# Reading a nanobody interface on a gamma-glutamylcyclotransferase family protein

The surface this nanobody covers is made of helices and a connecting loop, with charged and hydrophobic side chains lying close together. It belongs to a gamma-glutamylcyclotransferase family protein from Rhodobacterales. All structures and binding effects described here are computed, not measured.

Target sequence: MTIKYFAYGSNMLEGRLRQRCPSARVLAVSQLKGWALSMHKRSKDGSGKATIAPSSEPSTSVFGVLYEIDSDDLDPLDRAEGHGRGYNRVSIKVAMASSGETVTAITYLAEEGAIDSSLYPYNWYVKLIVAGAKEHALPHGYIEQLSCIHAKADPVLARPSRRQALALLKEWENR

Starting nanobody: QVQLVESGGGLVQPGRSLRLSCAASGYNIEIASSAWYRQAPGKQRELVASITFLDSIKYADSVKGRFTISRDNGKNTVYLQMNSLKPEDTAVYYCNVDKKTYWGQGTQVTVSS

Predicted complex (target, then binder):
Amino acid sequence: MTIKYFAYGSNMLEGRLRQRCPSARVLAVSQLKGWALSMHKRSKDGSGKATIAPSSEPSTSVFGVLYEIDSDDLDPLDRAEGHGRGYNRVSIKVAMASSGETVTAITYLAEEGAIDSSLYPYNWYVKLIVAGAKEHALPHGYIEQLSCIHAKADPVLARPSRRQALALLKEWENR
Amino acid sequence: QVQLVESGGGLVQPGRSLRLSCAASGYNIEIASSAWYRQAPGKQRELVASITFLDSIKYADSVKGRFTISRDNGKNTVYLQMNSLKPEDTAVYYCNVDKKTYWGQGTQVTVSS
Repeated sequence: MTIKYFAYGSNMLEGRLRQRCPSARVLAVSQLKGWALSMHKRSKDGSGKATIAPSSEPSTSVFGVLYEIDSDDLDPLDRAEGHGRGYNRVSIKVAMASSGETVTAITYLAEEGAIDSSLYPYNWYVKLIVAGAKEHALPHGYIEQLSCIHAKADPVLARPSRRQALALLKEWENR
Repeated sequence: QVQLVESGGGLVQPGRSLRLSCAASGYNIEIASSAWYRQAPGKQRELVASITFLDSIKYADSVKGRFTISRDNGKNTVYLQMNSLKPEDTAVYYCNVDKKTYWGQGTQVTVSS
């Protein structure tokens, strides 16, 4: 049994997702029309992480990667996405870029109480998002927007998540 | 709109130095690879130096030990320090960002005795 999963953040980088969900397979680039990306989900590491929400501007879109995942990987996916730690799993309808077909997928949204607009993401986190967007050839204008996200240096250089991110980015760069 | 503006070119005598700058706007160079290319009259554009967003650096054999590429993320600017210049270094130098995606207009470097 399989589950469709829409990734709009660091899990757009296939190597990152497969470390936690080995069954993940890319189906398509997909779009949420009328939604906006922000970096205001509070992380316990002091940074902001990605979330999405409906936008008042109907021309605004979030692009991402639609994956198919075996149901046995749902628990690892929940852990990787911080379900119960400020994110909720929800169902949404996304439009596949290649066909325009609308499909129902799960994704993860920040809980209202986990939003803090004063936070910035760490630069290694934004690099993961941009790398995933480039890997799947998301629209050039969208990649340019992602590249301009204001990020800050991680003050903890030995942070395991930072080290893991940099290793993944090095592998991606060498392809 | 992504823009790359090169500066620092000019006419110099052999053995002297120049520092080229490439100021980027509309794109954050911290998350992309940057490079300098050059093109001499009648020749193809060639890679001179590159720096990845993870700070891996490569140089063309003809410039190793003489040229240094660097990046200032706070100024969104890429540099090329060119020491011990030779007449063979005469070319238009182009800034490149994101693996040949974005290009500057070029700056002329002329090395003549």

Numbering is sequential along each chain, with no antibody scheme applied. Residues belong to the nanobody unless marked as the target's. Each mutant is made from, and compared with, the working design, meaning the best so far. Substitutions arrive in groups, so their separate effects can only be inferred.

## 1. G26P/I31L

What do a proline and a reshaped hydrophobic side chain do for CDR1?

Prediction: Binding is expected to be much stronger. P26 rests against target C148, which glycine only grazes. L31 keeps target K127 and S147 while trading V130 for V126. N28 gains hydrogen bonds to the backbone of target S147 and I149, though Y27 loses its bond to target K134. Proline may steady the loop. This becomes the working design.

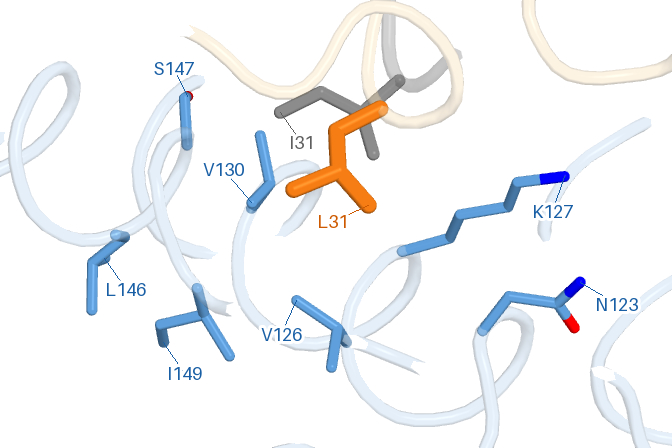
I31L near target V126, K127 and S147, with the old side chain gray, the new one orange and target residues blue. Only one of the repeated predictions is pictured each time, with dashes for its possible hydrogen bonds; the text follows the consensus of the predictions, so the two can differ.

## 2. P26G/E30G/S33D

How does CDR1 fare with two glycines and a relocated negative charge?

Prediction: This mutant is expected to reduce affinity sharply. D33 gains a salt bridge to target K134, but G30 loses the hydrogen bond to target N123, and G26 hardly reaches target C148. The bridge apparently cannot pay for lost contacts and a probably floppier loop.

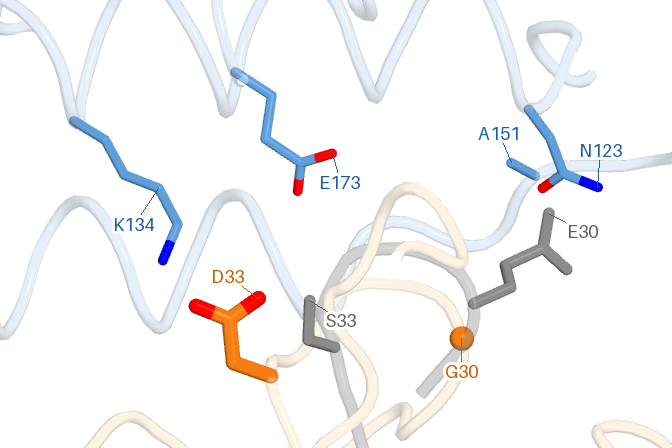
E30G and S33D with target N123 and K134.

## 3. Y27Q/E30Y/T52Y

Suppose one tyrosine leaves CDR1, another enters, and a third appears in CDR2?

Prediction: Computed binding is far weaker. Q27 contacts target E144 and S147. Y30 lies against target N123 without glutamate's hydrogen bond, and Y52 loses threonine's bond to target E173. Extra bulk seems a poor replacement for these polar pairings.

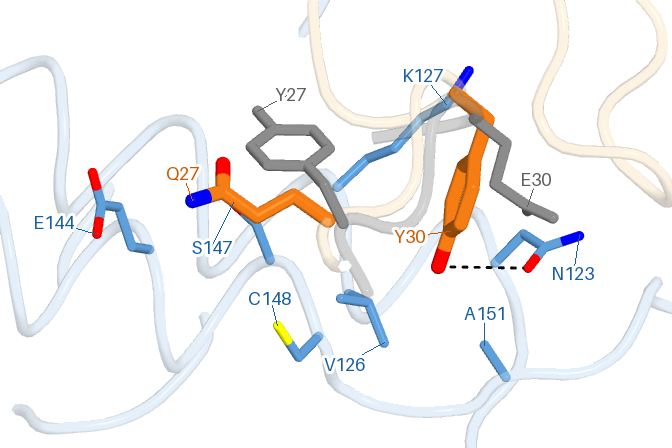
E30Y and Y27Q with target N123, K127, E144 and S147.

## 4. F53T/D98S/Y102L

What follows from smaller side chains in CDR2 and CDR3?

Prediction: A large drop in affinity is expected, and the complex cannot be placed reliably. In the working design, F53 lies against target K127 and W172, D98 forms a salt bridge with target K134, and Y102 hydrogen-bonds to target E144. Serine lacks the charge and leucine the hydroxyl for those last roles.

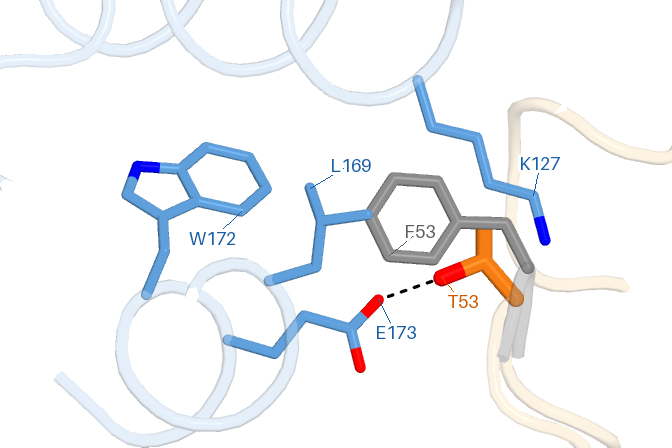
F53T with target K127, L169 and W172.

## 5. L31N/L54F/Y102K

What if CDR1 takes an amide, CDR2 a ring and CDR3 a positive charge?

Prediction: Modelled binding is much weaker, with no dependable binding geometry. L31 normally meets target V126, K127 and S147, while L54 meets target L169, K170 and E173. Polar asparagine may sit poorly beside the valine, though either accompanying substitution could be responsible.

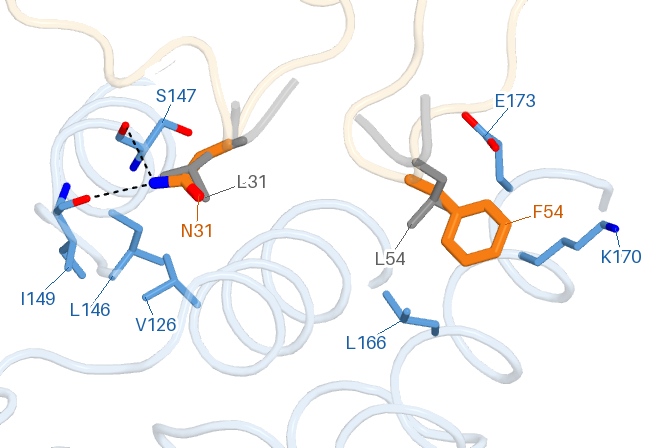
L31N and L54F with target V126, S147, L166 and K170.

## 6. P26G/E30D/D98E

Does it matter if acids in CDR1 and CDR3 swap lengths while glycine returns?

Prediction: The combination is expected to reduce affinity. E98 preserves the salt bridge to target K134. The shorter D30 exchanges the hydrogen bond to target N123 for a bridge to target K127, and G26 largely lets go of target C148. Conserving charge need not conserve partners.

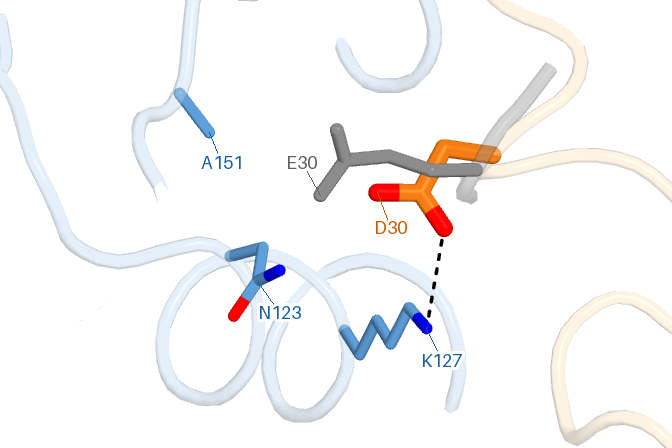
E30D with target N123 and K127.

## 7. F53R/Y102K

How does the interface respond to basic residues replacing rings in CDR2 and CDR3?

Prediction: Binding comes out far weaker in the model, and the nanobody's placement is uncertain. Target E173 and E144 might seem inviting partners. However, F53 lies against target K127, so arginine there could face a like charge.

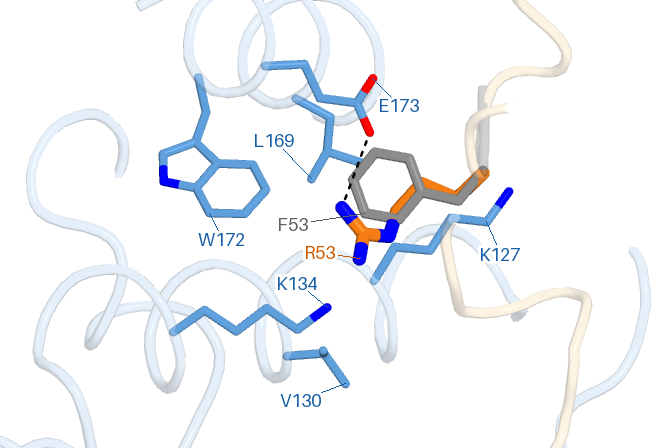
F53R with target K127, W172 and E173.

## 8. Y27L/T52V

What happens when aliphatic side chains replace hydroxyl-bearing ones in CDR1 and CDR2?

Prediction: Computed binding is weaker. L27 still touches target S147, as tyrosine does. V52 resembles threonine in shape but cannot hydrogen-bond to target E173. Elsewhere, L31 loses contact with target K127 and Y102 its packing against target E144, so the cost may be spread out.

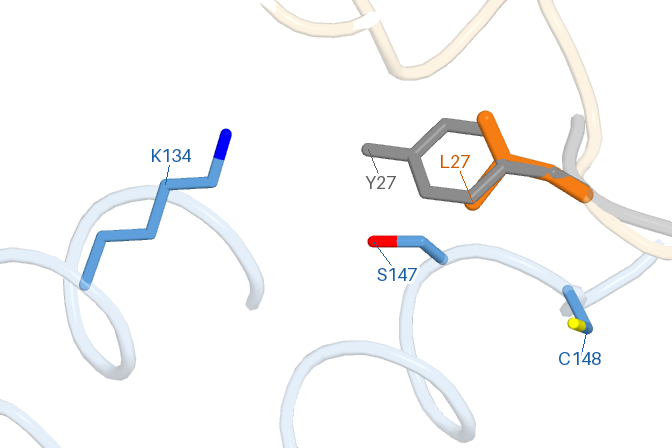
Y27L with target S147 and C148.

## 9. P26N/T52I

Now consider an amide in CDR1 and an isoleucine in CDR2: which way does binding move?

Prediction: The pair is expected to reduce affinity greatly, and no trustworthy complex emerges. It removes the proline resting on target C148 and the hydroxyl bonded to target E173. A greasy side chain plausibly suits that carboxylate badly.

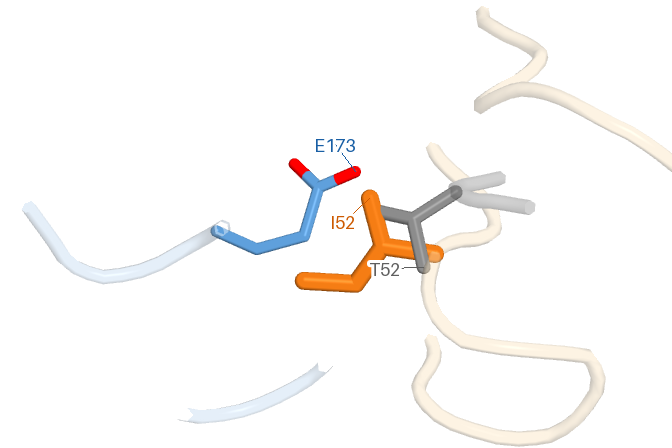
T52I with target E173.

## 10. N28D/L31S

What comes of making the middle of CDR1 more polar?

Prediction: Much weaker binding is predicted, without a reliable docking arrangement. N28 normally bonds to the backbone of target S147 and I149. Aspartate keeps the main chain but lacks asparagine's side-chain donor, while serine offers little to cover target V126.

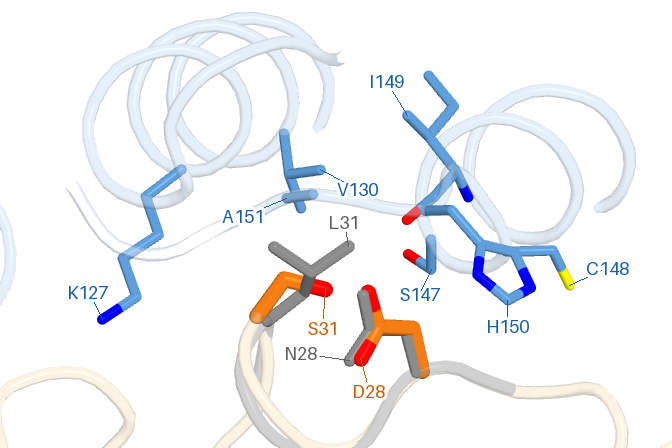
L31S and N28D, laid onto the working design's pose, with target S147, C148 and I149.

## 11. F53D/L54F

What if CDR2 gains an acid and its ring moves one position along?

Prediction: Affinity is expected to fall steeply. D53 forms a salt bridge with target K127, but also sits near the like charge of target E173 and gives up target W172. F54 reaches target L166, L169 and K170. With opposite charges flanking position 53, attraction to one may bring repulsion from the other.

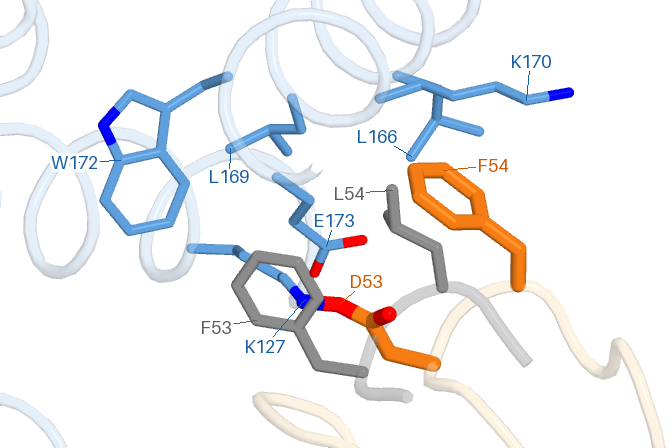
L54F and F53D with target K127, L169, K170 and E173.

## 12. A32L/F53I

How do a larger aliphatic residue in CDR1 and a branched one in CDR2 compare?

Prediction: Modelled binding is stronger. A32 only brushes target K134, whereas L32 settles against target S147. I53 drops target W172 but keeps the packing and backbone hydrogen bond with target K127, although L31 loses that lysine. The ring appears dispensable here. This mutant is the new working design.

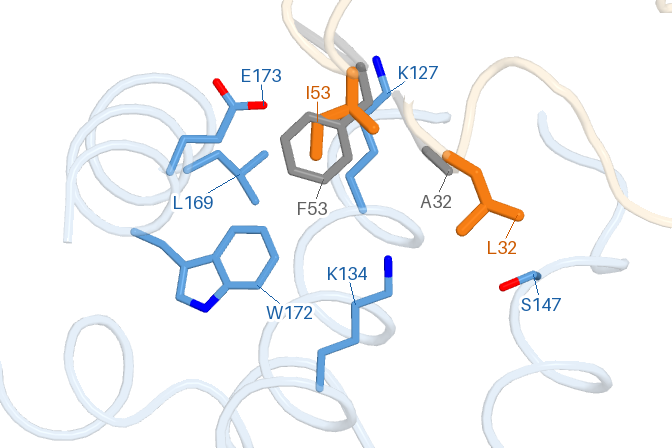
F53I and A32L with target K127, S147 and W172.

## 13. L31S/L32R

What happens if the neighboring CDR1 leucines become serine and arginine?

Prediction: These substitutions are expected to reduce affinity markedly, leaving the binding mode unresolved. Both leucines contact target S147, and L31 also covers target V126. Hydrophobic cover is probably lost, and arginine may bring its charge near target K134.

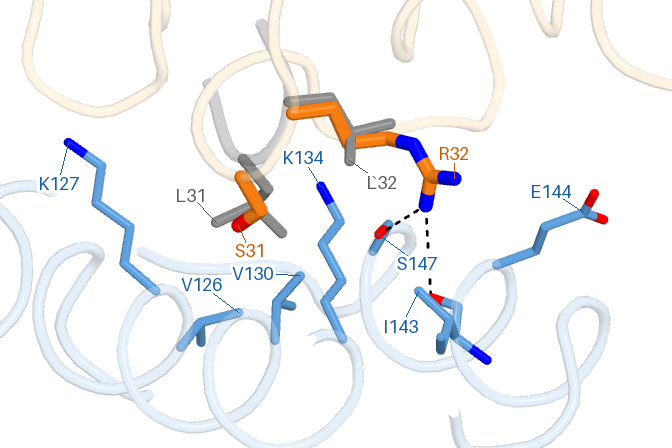
L31S and L32R with target V126, K134 and S147.

## 14. Y27K/D98N

What is the effect of adding a positive charge to CDR1 and neutralizing an acid in CDR3?

Prediction: Computed binding is far weaker, and no convincing pose is found. The ring against target S147 is gone, and asparagine, despite its similar shape, cannot reproduce the salt bridge to target K134. Either loss could matter.

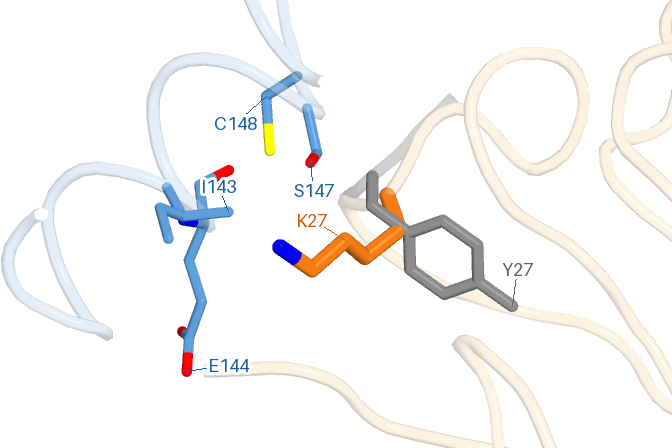
Y27K with target E144, S147 and C148.

## 15. L31I/T52N/L54D

What if isoleucine returns to CDR1 while CDR2 takes an amide and an acid?

Prediction: The mutant is expected to enhance affinity. I31 adds target N123 to its contacts with V126 and S147. Y27 now touches target C148 and hydrogen-bonds to target E144, a bond Y102 loses. N52 scarcely reaches target E173. D54 lies against target L166 and K170, where the lysine may favor its charge, though no salt bridge appears. All three substitutions enter the working design.

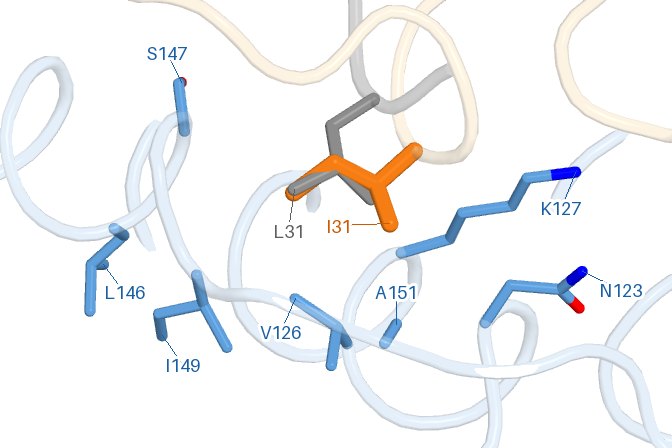
L31I with target N123, V126 and S147.

## 16. D54T/D98Y

How does the design respond when acids in CDR2 and CDR3 give way to hydroxyl-bearing residues?

Prediction: Binding is predicted to be much weaker. T54 adds contact with target L169. Y98 touches target V130, K134 and I143 and bonds to the V130 backbone. Yet the salt bridge to target K134 disappears, as does Y27's bond to target E144. Broader contact apparently does not compensate.

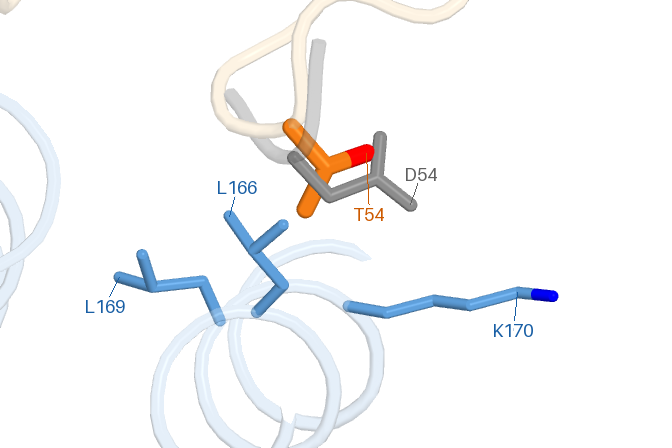
D54T with target L166, L169 and K170.

## 17. N52T/I53F

What happens when these CDR2 positions regain their starting residues?

Prediction: The reversal is expected to reduce affinity substantially. T52 makes only glancing contact with target E173. F53 regains target W172 but loses isoleucine's packing against target K127 and L169. D54 now sits near the like charge of target E173, and E30 loses its bond to the target A153 backbone. A residue's value seems to depend on its neighbors.

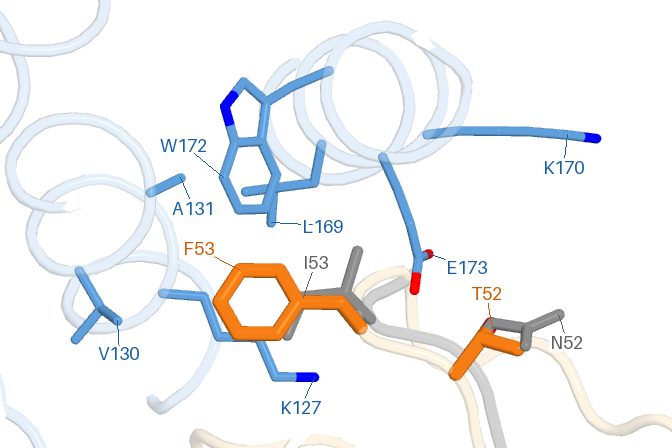
I53F and N52T with target K127, L169, W172 and E173.

## 18. I31V/D55Y/Y102K

What follows from valine in CDR1, tyrosine in CDR2 and lysine in CDR3?

Prediction: Modelled binding is far weaker, with no well-defined complex. Tyrosine cannot keep D55's salt bridge to target K127, and valine may underfill the space beside target V126. Y102 makes little contact by now, so the contacts say little about its replacement.

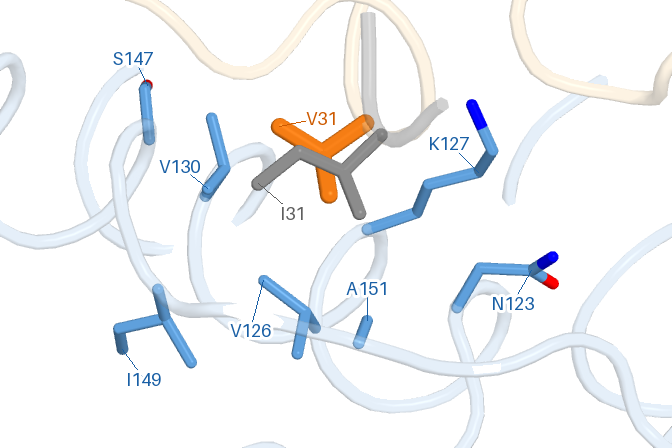
I31V with target N123, V126 and S147.

## What the target wants

The best design overall is mutant 15, which carries G26P/A32L/T52N/F53I/L54D relative to the start. Its predicted binding is much stronger than the starting nanobody's, and its interface is modelled with confidence.

Final nanobody: QVQLVESGGGLVQPGRSLRLSCAASPYNIEILSSAWYRQAPGKQRELVASINIDDSIKYADSVKGRFTISRDNGKNTVYLQMNSLKPEDTAVYYCNVDKKTYWGQGTQVTVSS

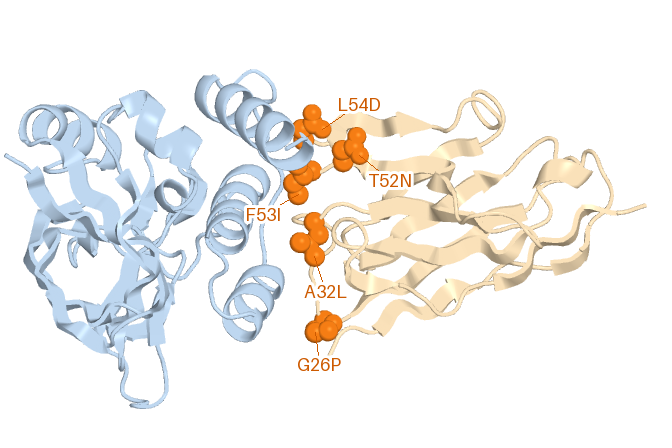
The whole final complex, with the target pale blue, the nanobody pale orange and side chains that differ from the start as orange spheres.

The predictions favor a CDR1 fitted closely around target S147: P26 against target C148, Y27 bonded to target E144, and isoleucine or leucine at 31 beside target V126, with L32 adjacent. Polar anchors accompany these, N28 reaching the target backbone and E30 reaching target N123.

In CDR2, they favor an uncharged, hydrophobic I53 between target K127 and E173, flanked by N52 and D54. The acids D55 and D98 answer target K127 and K134.

They disfavor combinations that remove P26, put small or polar residues at 31, charge position 53, neutralize D98 or place lysine at 102. None of these is tested alone, but together they suggest that a new salt bridge or a bigger side chain is a poor trade for an established fit.